Student: The target is an antibiotic biosynthesis monooxygenase from Shewanella. The site spans helices, strands and loops, and the binder is a nanobody, numbered sequentially along its chain.

Target: MIAVIFEVVPTKEGKEEYLHVAAEMRQYLEGRKGLISIERFQSLTDDGKVLSLSFWDDMASITQWRNQMAHSIAEQTGIVPCLFNAYRIRVAEVVQDYSETVHEAAE

Starting binder: QVQLQESGGGLVQAGGSLRLSCAASERIFSIAVFGWYRQAPGKEREFVATILSRGSTRYADSVKGRFTISRDNAKNTVYLQMNSLKPEDTAVYYCAAYVVMINFPASYWGQGTQVTVSS

Predicted structure:
Amino acid sequence: MIAVIFEVVPTKEGKEEYLHVAAEMRQYLEGRKGLISIERFQSLTDDGKVLSLSFWDDMASITQWRNQMAHSIAEQTGIVPCLFNAYRIRVAEVVQDYSETVHEAAE
Amino acid sequence: QVQLQESGGGLVQAGGSLRLSCAASERIFSIAVFGWYRQAPGKEREFVATILSRGSTRYADSVKGRFTISRDNAKNTVYLQMNSLKPEDTAVYYCAAYVVMINFPASYWGQGTQVTVSS
Repeated sequence: MIAVIFEVVPTKEGKEEYLHVAAEMRQYLEGRKGLISIERFQSLTDDGKVLSLSFWDDMASITQWRNQMAHSIAEQTGIVPCLFNAYRIRVAEVVQDYSETVHEAAE
Repeated sequence: QVQLQESGGGLVQAGGSLRLSCAASERIFSIAVFGWYRQAPGKEREFVATILSRGSTRYADSVKGRFTISRDNAKNTVYLQMNSLKPEDTAVYYCAAYVVMINFPASYWGQGTQVTVSS
């Protein structure tokens, strides 16, 4: 199981645009094979910071999603000056998964 | 396949005007932020203008007041109106679409259209 940790600090102009694009993107994510979950969080200590957290079966699922949405390898250099002041992406393997909340719907 | 297709380039005299068009697929148009970039011979590709889906715009300092980016949602097309053209504006102009993906920002690029400004 792979976690994708996407931290963004949108510009003032960019925040509404980011949320709008994220909502439009939802239609391409629902029912996606290999996507376990995705959720966005607002930082409690920094009003300018949003976290997009997703969990995937494996790296192949992430690579297929990326390749389906982008036909060429995207260059990441400095290209969204009106959307973000900063962003960071971490891709991590989940080495332990533990929960005691009952997932009551799973029964 | 998703594609961006530029058109409207050509040869123009200094002080003249051109309008570039970038046609996009419906899928890309609904989820992307659009911009124009240019590359002169022997130089790096540089930012020209961008337009958000909600209509906010940004310009490079070198083109402010001369260039206007706009979008036509009915035609899935982005435009760059270029006025008061200078020889320094000579470049290949690229349409770009920016999609914020789950694991990284992604971009789509057109093939480019040549703009040549002569004196």

Tutor: All the structures and binding effects we discuss are computed predictions, with no laboratory measurement behind them. Each variant is built on the best design so far, the reference, and compared with it.

Student: What happens with I102P and F104G in the binder's CDR3?

Tutor: Binder I102 sits among target L29, I38, W56 and W65, while F104 rests on target R66. The predicted effect is strongly positive, and this variant becomes the reference. P102 keeps those neighbours and adds target M25, and target R66 now hydrogen-bonds to binder N103 and the backbones of G104 and P105. Proline and glycine may favor a turn that presents these groups, though neither can be credited separately.

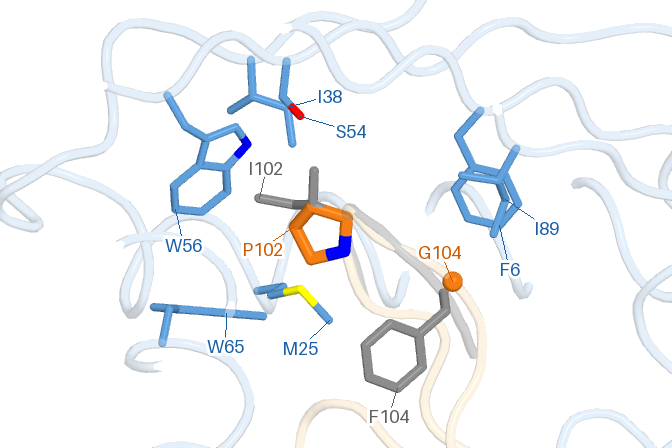
I102P and F104G near target M25, I38, W56 and W65, with old side chains gray, new ones orange and target residues blue. Here and below, any dashes link polar atoms that lie close in one sampled model; the description keeps to bonds found in a majority of the models.

Student: And I31W, in CDR1?

Tutor: The isoleucine lies against target E24, M25 and Y28. The predicted effect is neutral, so the reference stands. Tryptophan keeps M25 and Y28 and trades E24 for target V21 and M69. This patch seems to accept a larger hydrophobic group without rewarding it.

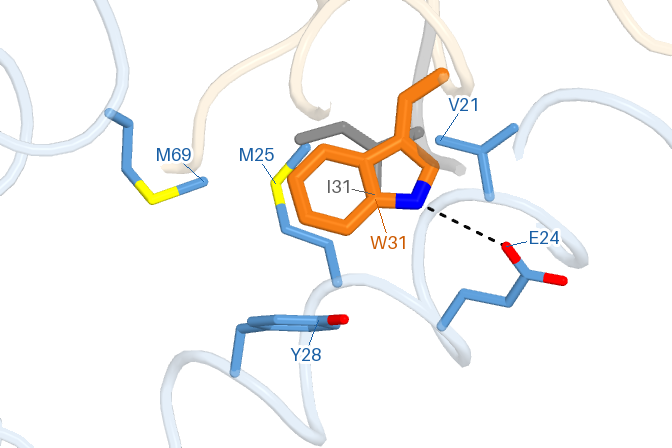
I31W beside target V21, E24, M25, Y28 and M69.

Student: What about Y98E with M101L in CDR3?

Tutor: Binder Y98 touches target V80 and L83, and M101 touches target W65, R66 and M69. The pair makes little predicted difference and is not kept. E98 loses L83 but reaches target I79 and hydrogen-bonds to the V80 backbone, while L101 retains methionine's partners. Gains and losses may cancel.

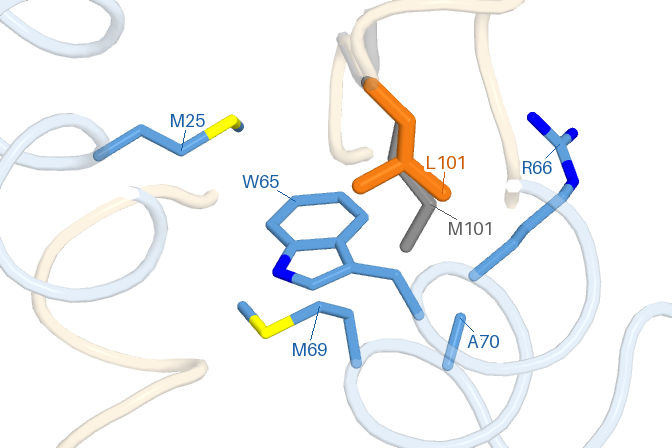
M101L with target W65, R66 and M69.

Student: How do S53E and Y108T fare?

Tutor: S53 in CDR2 hydrogen-bonds to target E17, and Y108 in CDR3 lies along target A70, H71 and S72. Together they are predicted to be neutral, leaving the reference unchanged. E53 keeps the backbone bond to E17 and gains a hydrogen bond to target H20, while T108 only grazes S72. The new bond may offset the lost packing and the repulsion between E53 and E17.

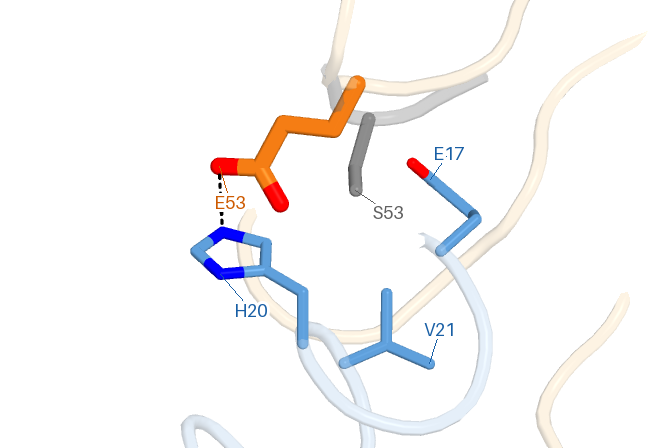
S53E alongside target E17, H20 and V21.

Student: What does L52F do in CDR2?

Tutor: Leucine here contacts only target E17. The predicted effect is positive, and F52 joins the reference. The ring spans target G14, E17 and C82, and binder R58 gains a salt bridge to target E13. Glycine has no side chain, so G14 probably leaves a surface that a flat ring covers well.

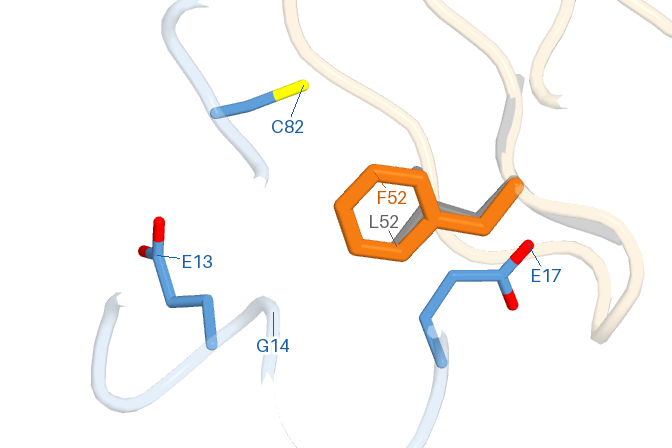
L52F with target E13, G14, E17 and C82.

Student: Suppose the binder takes G104P?

Tutor: G104 hydrogen-bonds through its backbone to target R66. This substitution has a negative predicted effect, so glycine stays. Proline touches target V4, I62 and R66 and makes a backbone bond to W65, but the binder shifts and its F52 loses target E17. Proline lacks an amide hydrogen and restricts the backbone, which may force a less suitable turn.

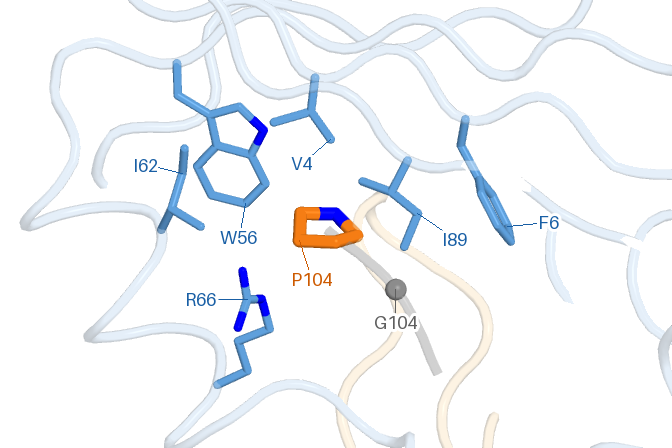
G104P near target V4, I62 and R66.

Student: And R27L together with N103Q?

Tutor: R27 in CDR1 touches target Y28 and M69 and hydrogen-bonds to the Q68 backbone. N103 in CDR3 touches target I62 and hydrogen-bonds to R66. The prediction is negative, and both are dropped. The new side chains preserve the packing but lose those bonds, and binder G104 loses its bond to R66 too. The missing polar contacts are a plausible cause, with either substitution potentially responsible.

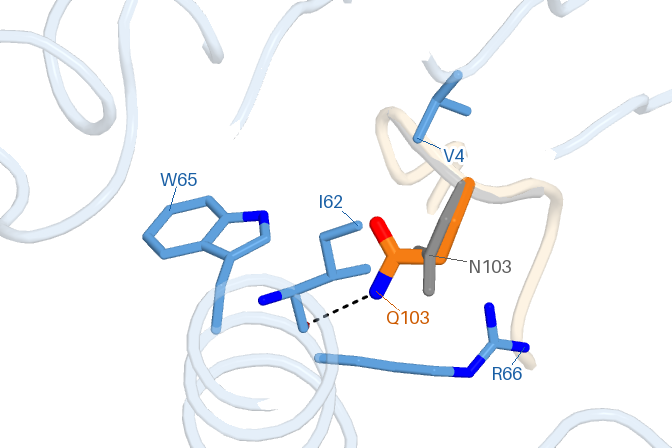
N103Q beside target I62, W65 and R66.

Student: What comes of S53Y with P102M?

Tutor: Binder S53 bonds to target E17, and P102 occupies the pocket formed by target L29, I38, W56 and W65. Here the predicted effect is strongly negative. Y53 reaches target H20 but gives up the side-chain bond to E17, and M102 loses W56. Losing the serine bond, proline's rigidity or both could explain it.

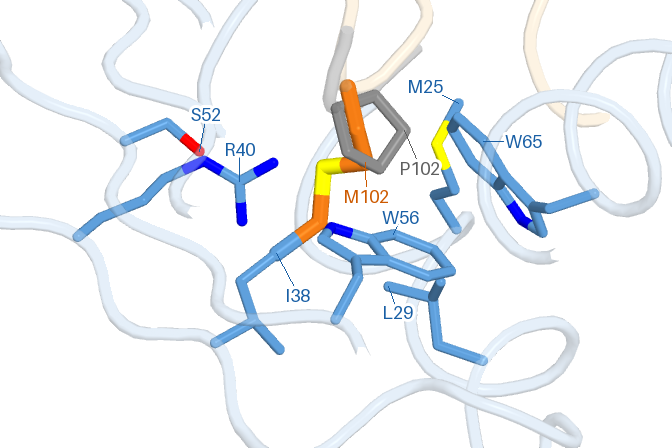
P102M among target L29, I38, W56 and W65.

Student: How about V100Y and G104Y in CDR3?

Tutor: V100 nestles against target F6, Y18 and F84, and G104 makes its backbone bond to target R66. The predicted effect is strongly negative. The binder cannot be placed reliably, so there are no new contacts to interpret. Crowding by one or both tyrosines is only a guess.

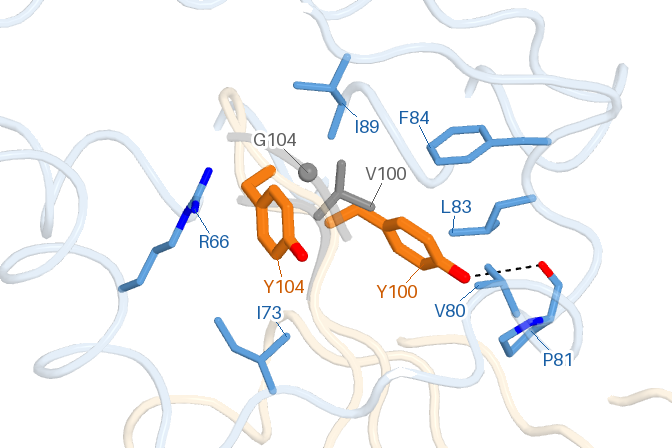
V100Y and G104Y with target R66, V80, F84 and I89.

Student: What does M101L do by itself?

Tutor: In the current reference, binder M101 contacts target W65 and R66. The effect is predicted to be negative, and methionine remains. Leucine exchanges W65 for target M69, and binder R27 loses its bond to target Q68. The unbranched methionine may reach W65 more easily. Leucine kept that contact in the neutral variant with Y98E, on an earlier reference, so its cost seems to depend on context.

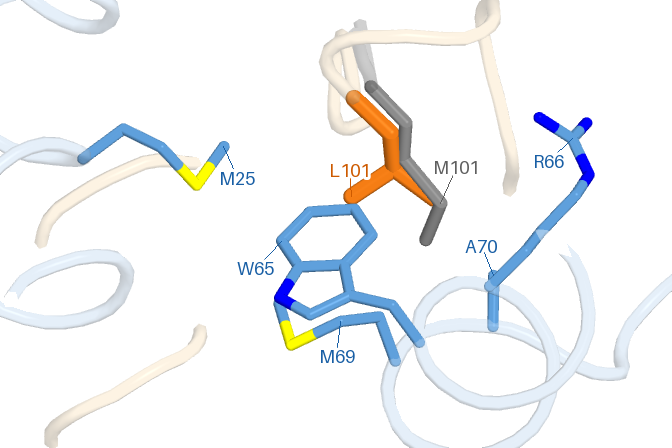
M101L near target M25, W65, R66 and M69.

Student: And I31L combined with R58Y?

Tutor: Binder I31 meets target E24, M25 and Y28, while R58 in CDR2 touches target C82 and forms the salt bridge with E13. The predicted effect is positive, and both enter the reference. L31 has the same partners, and Y58 lies against E13 and C82. CDR1 contacts also change: binder R27 lets go, E26 reaches target A70, and binder I28 meets target M25 and M69. Improved packing in either loop could be the reason.

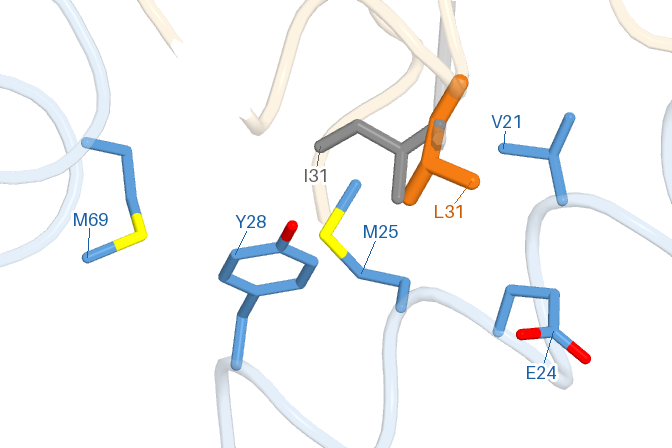
I31L beside target E24, M25 and Y28.

Student: What if the binder has N103D?

Tutor: The asparagine touches target I62 and R66 and hydrogen-bonds to the latter. The predicted effect is neutral, so N103 is retained. Aspartate forms a salt bridge with R66 and a hydrogen bond to target W65, but binder P105 loses its backbone bond to R66. That loss, plus the cost of stripping water from a charge, may absorb the gain.

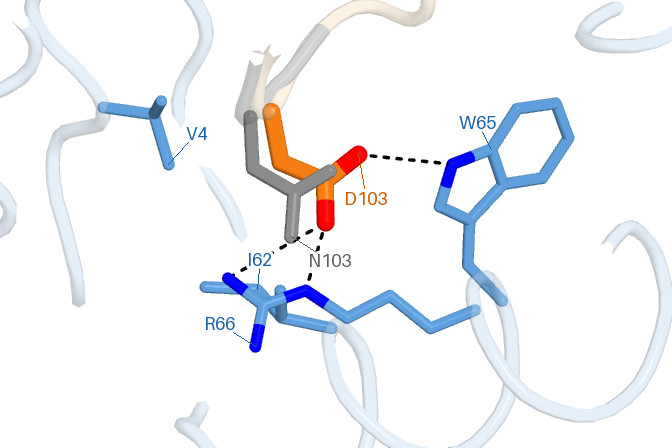
N103D with target I62, W65 and R66.

Student: How does L31Q compare?

Tutor: Binder L31 covers target E24, M25 and Y28. The prediction comes out negative. Glutamine holds on to E24 alone, which suggests that a polar amide is a poor partner for the methionine and the aromatic ring.

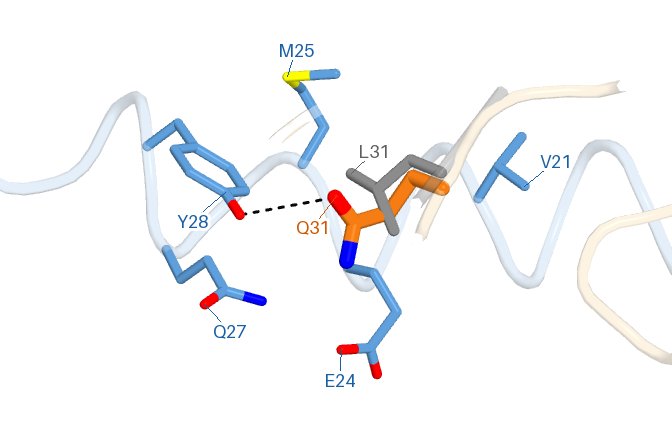
L31Q near target E24, M25 and Y28.

Student: And P105T in CDR3?

Tutor: P105 rests against target V80 and Y87, with a backbone bond to R66. Its replacement has a negative predicted effect. Threonine keeps only V80, and binder M101 and N103 lose, respectively, their packing and hydrogen bond with R66. Proline probably braces this stretch of loop as well as supplying its own contacts.

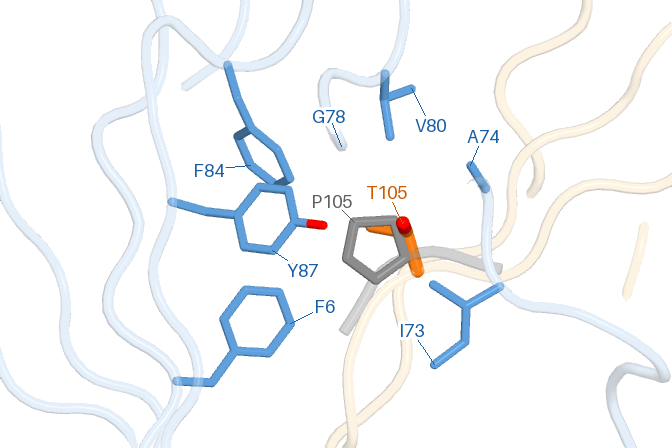
P105T among target V80, F84 and Y87.

Student: What about P102V with G104F?

Tutor: Binder P102 sits against target L29, I38, W56 and W65, while G104 in this reference just brushes target F6, R66 and I89. The predicted effect is negative by a wide margin. The binder moves, with V102 leaving both tryptophans for target A22, M25 and S52, and F104 lying on W65 and R66. The proline and glycine may matter for the shape they give the loop, though their roles are not separated here.

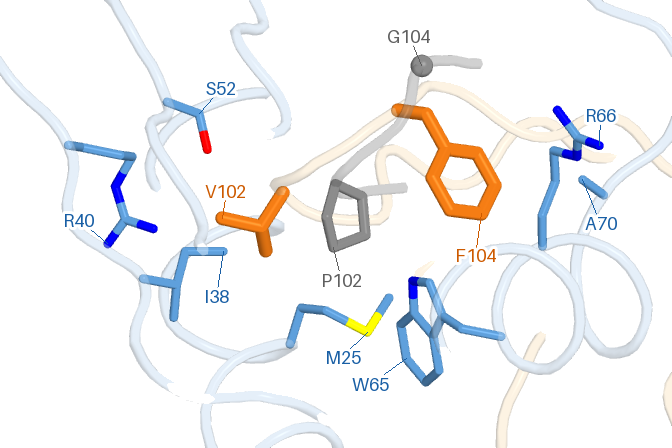
P102V and G104F with target M25, I38, S52, W65 and R66.

Student: What does L31A give?

Tutor: The leucine, again, contacts target E24, M25 and Y28. A strongly negative effect is predicted. Alanine cannot reach Y28, the binder changes position, and its I28 loses target M25. Since isoleucine, leucine and tryptophan are accepted while glutamine and alanine are disfavored, this position appears to need hydrophobic bulk.

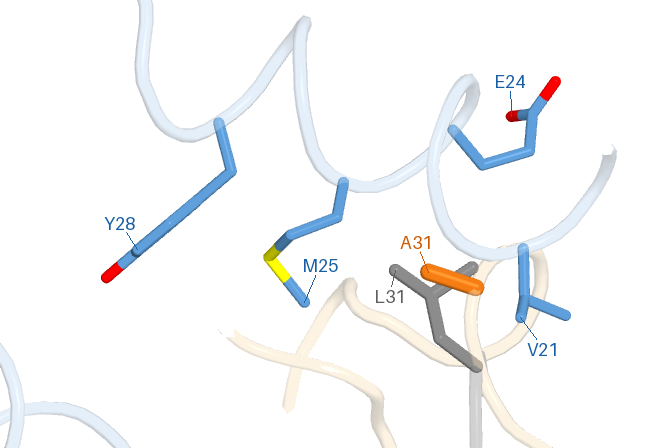
L31A beside target V21, E24, M25 and Y28.

Student: And P102W alone?

Tutor: The proline's partners are target L29, I38, W56 and W65. The predicted effect is strongly negative. Binder W102 keeps L29 and I38 but loses both target tryptophans, extending to target E39, R40 and S52 and hydrogen-bonding to the L53 backbone. It is probably too large to sit as proline does, and its new contacts do not compensate.

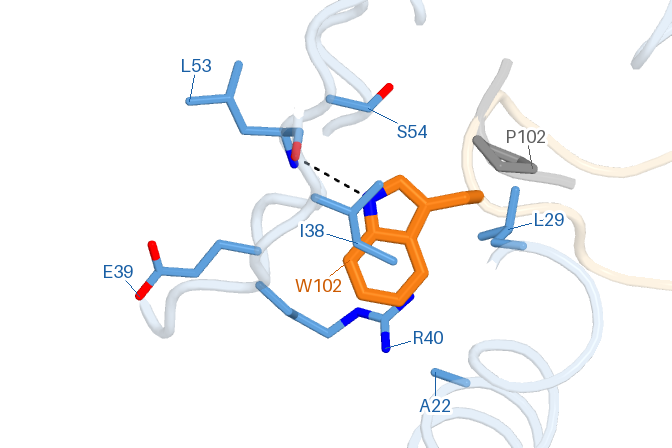
P102W near target L29, I38, E39, R40 and L53.

Student: How do L31I and M101G turn out?

Tutor: Binder L31 lies on target E24, M25 and Y28, and M101 on target W65 and R66. The predicted effect is negative, so the reference holds. I31 keeps leucine's partners and adds target M69, whereas G101 makes only glancing contact and binder N103 loses its bond to R66. Removing the methionine side chain is the likelier cause, but this pair does not isolate it.

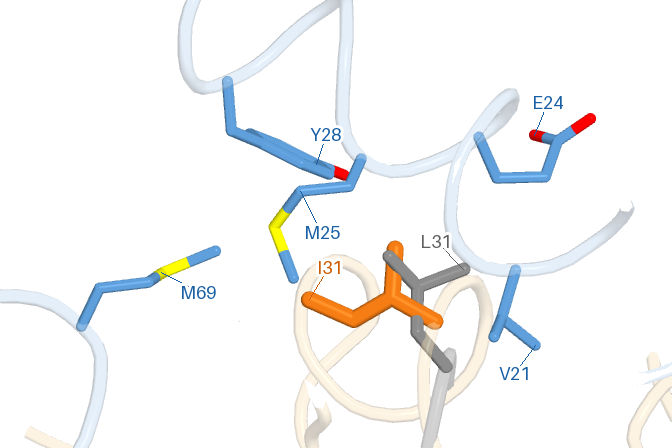
L31I with target E24, M25, Y28 and M69.

Student: Which design is best overall?

Tutor: The one carrying I31L, L52F, R58Y, I102P and F104G. Relative to the start, their combined predicted effect is strongly positive, and the interface is modelled with confidence.

Final binder: QVQLQESGGGLVQAGGSLRLSCAASERIFSLAVFGWYRQAPGKEREFVATIFSRGSTYYADSVKGRFTISRDNAKNTVYLQMNSLKPEDTAVYYCAAYVVMPNGPASYWGQGTQVTVSS

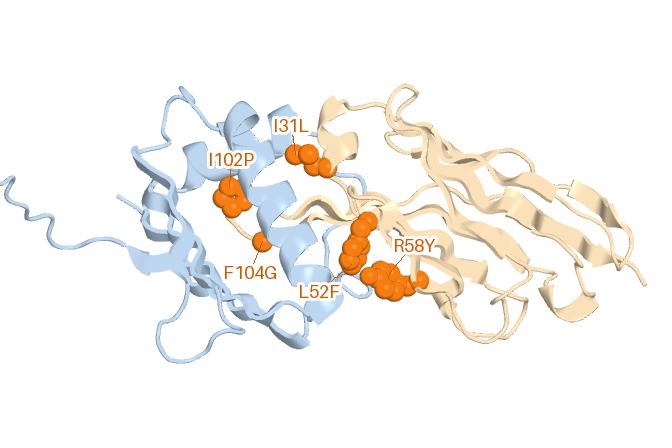
The whole final complex, with the target pale blue, the binder pale orange and side chains that differ from the start as orange spheres.

Student: So what does this target want from a binder?

Tutor: The predictions favor a compact, well-shaped CDR3. Binder V100 meets target F6, Y18 and F84, M101 lies on target W65, and P102 fits between target L29, I38, W56 and W65. Glycine is preferred at binder position 104 and proline at 105, with asparagine or aspartate at 103 to engage target R66.

In CDR1, they favor a sizeable hydrophobic residue at position 31, against target M25 and Y28. In CDR2, they favor phenylalanine at 52 over target G14 and C82, with binder S53 bonding to target E17. Tyrosine at binder position 58 fits too, though its benefit is seen only alongside I31L.

They disfavor a tiny or polar residue at 31, long or bulky side chains at 102, and replacing G104 or P105. An added salt bridge or hydrogen bond brings no predicted gain in these variants when it comes at the expense of the CDR3 loop's existing fit.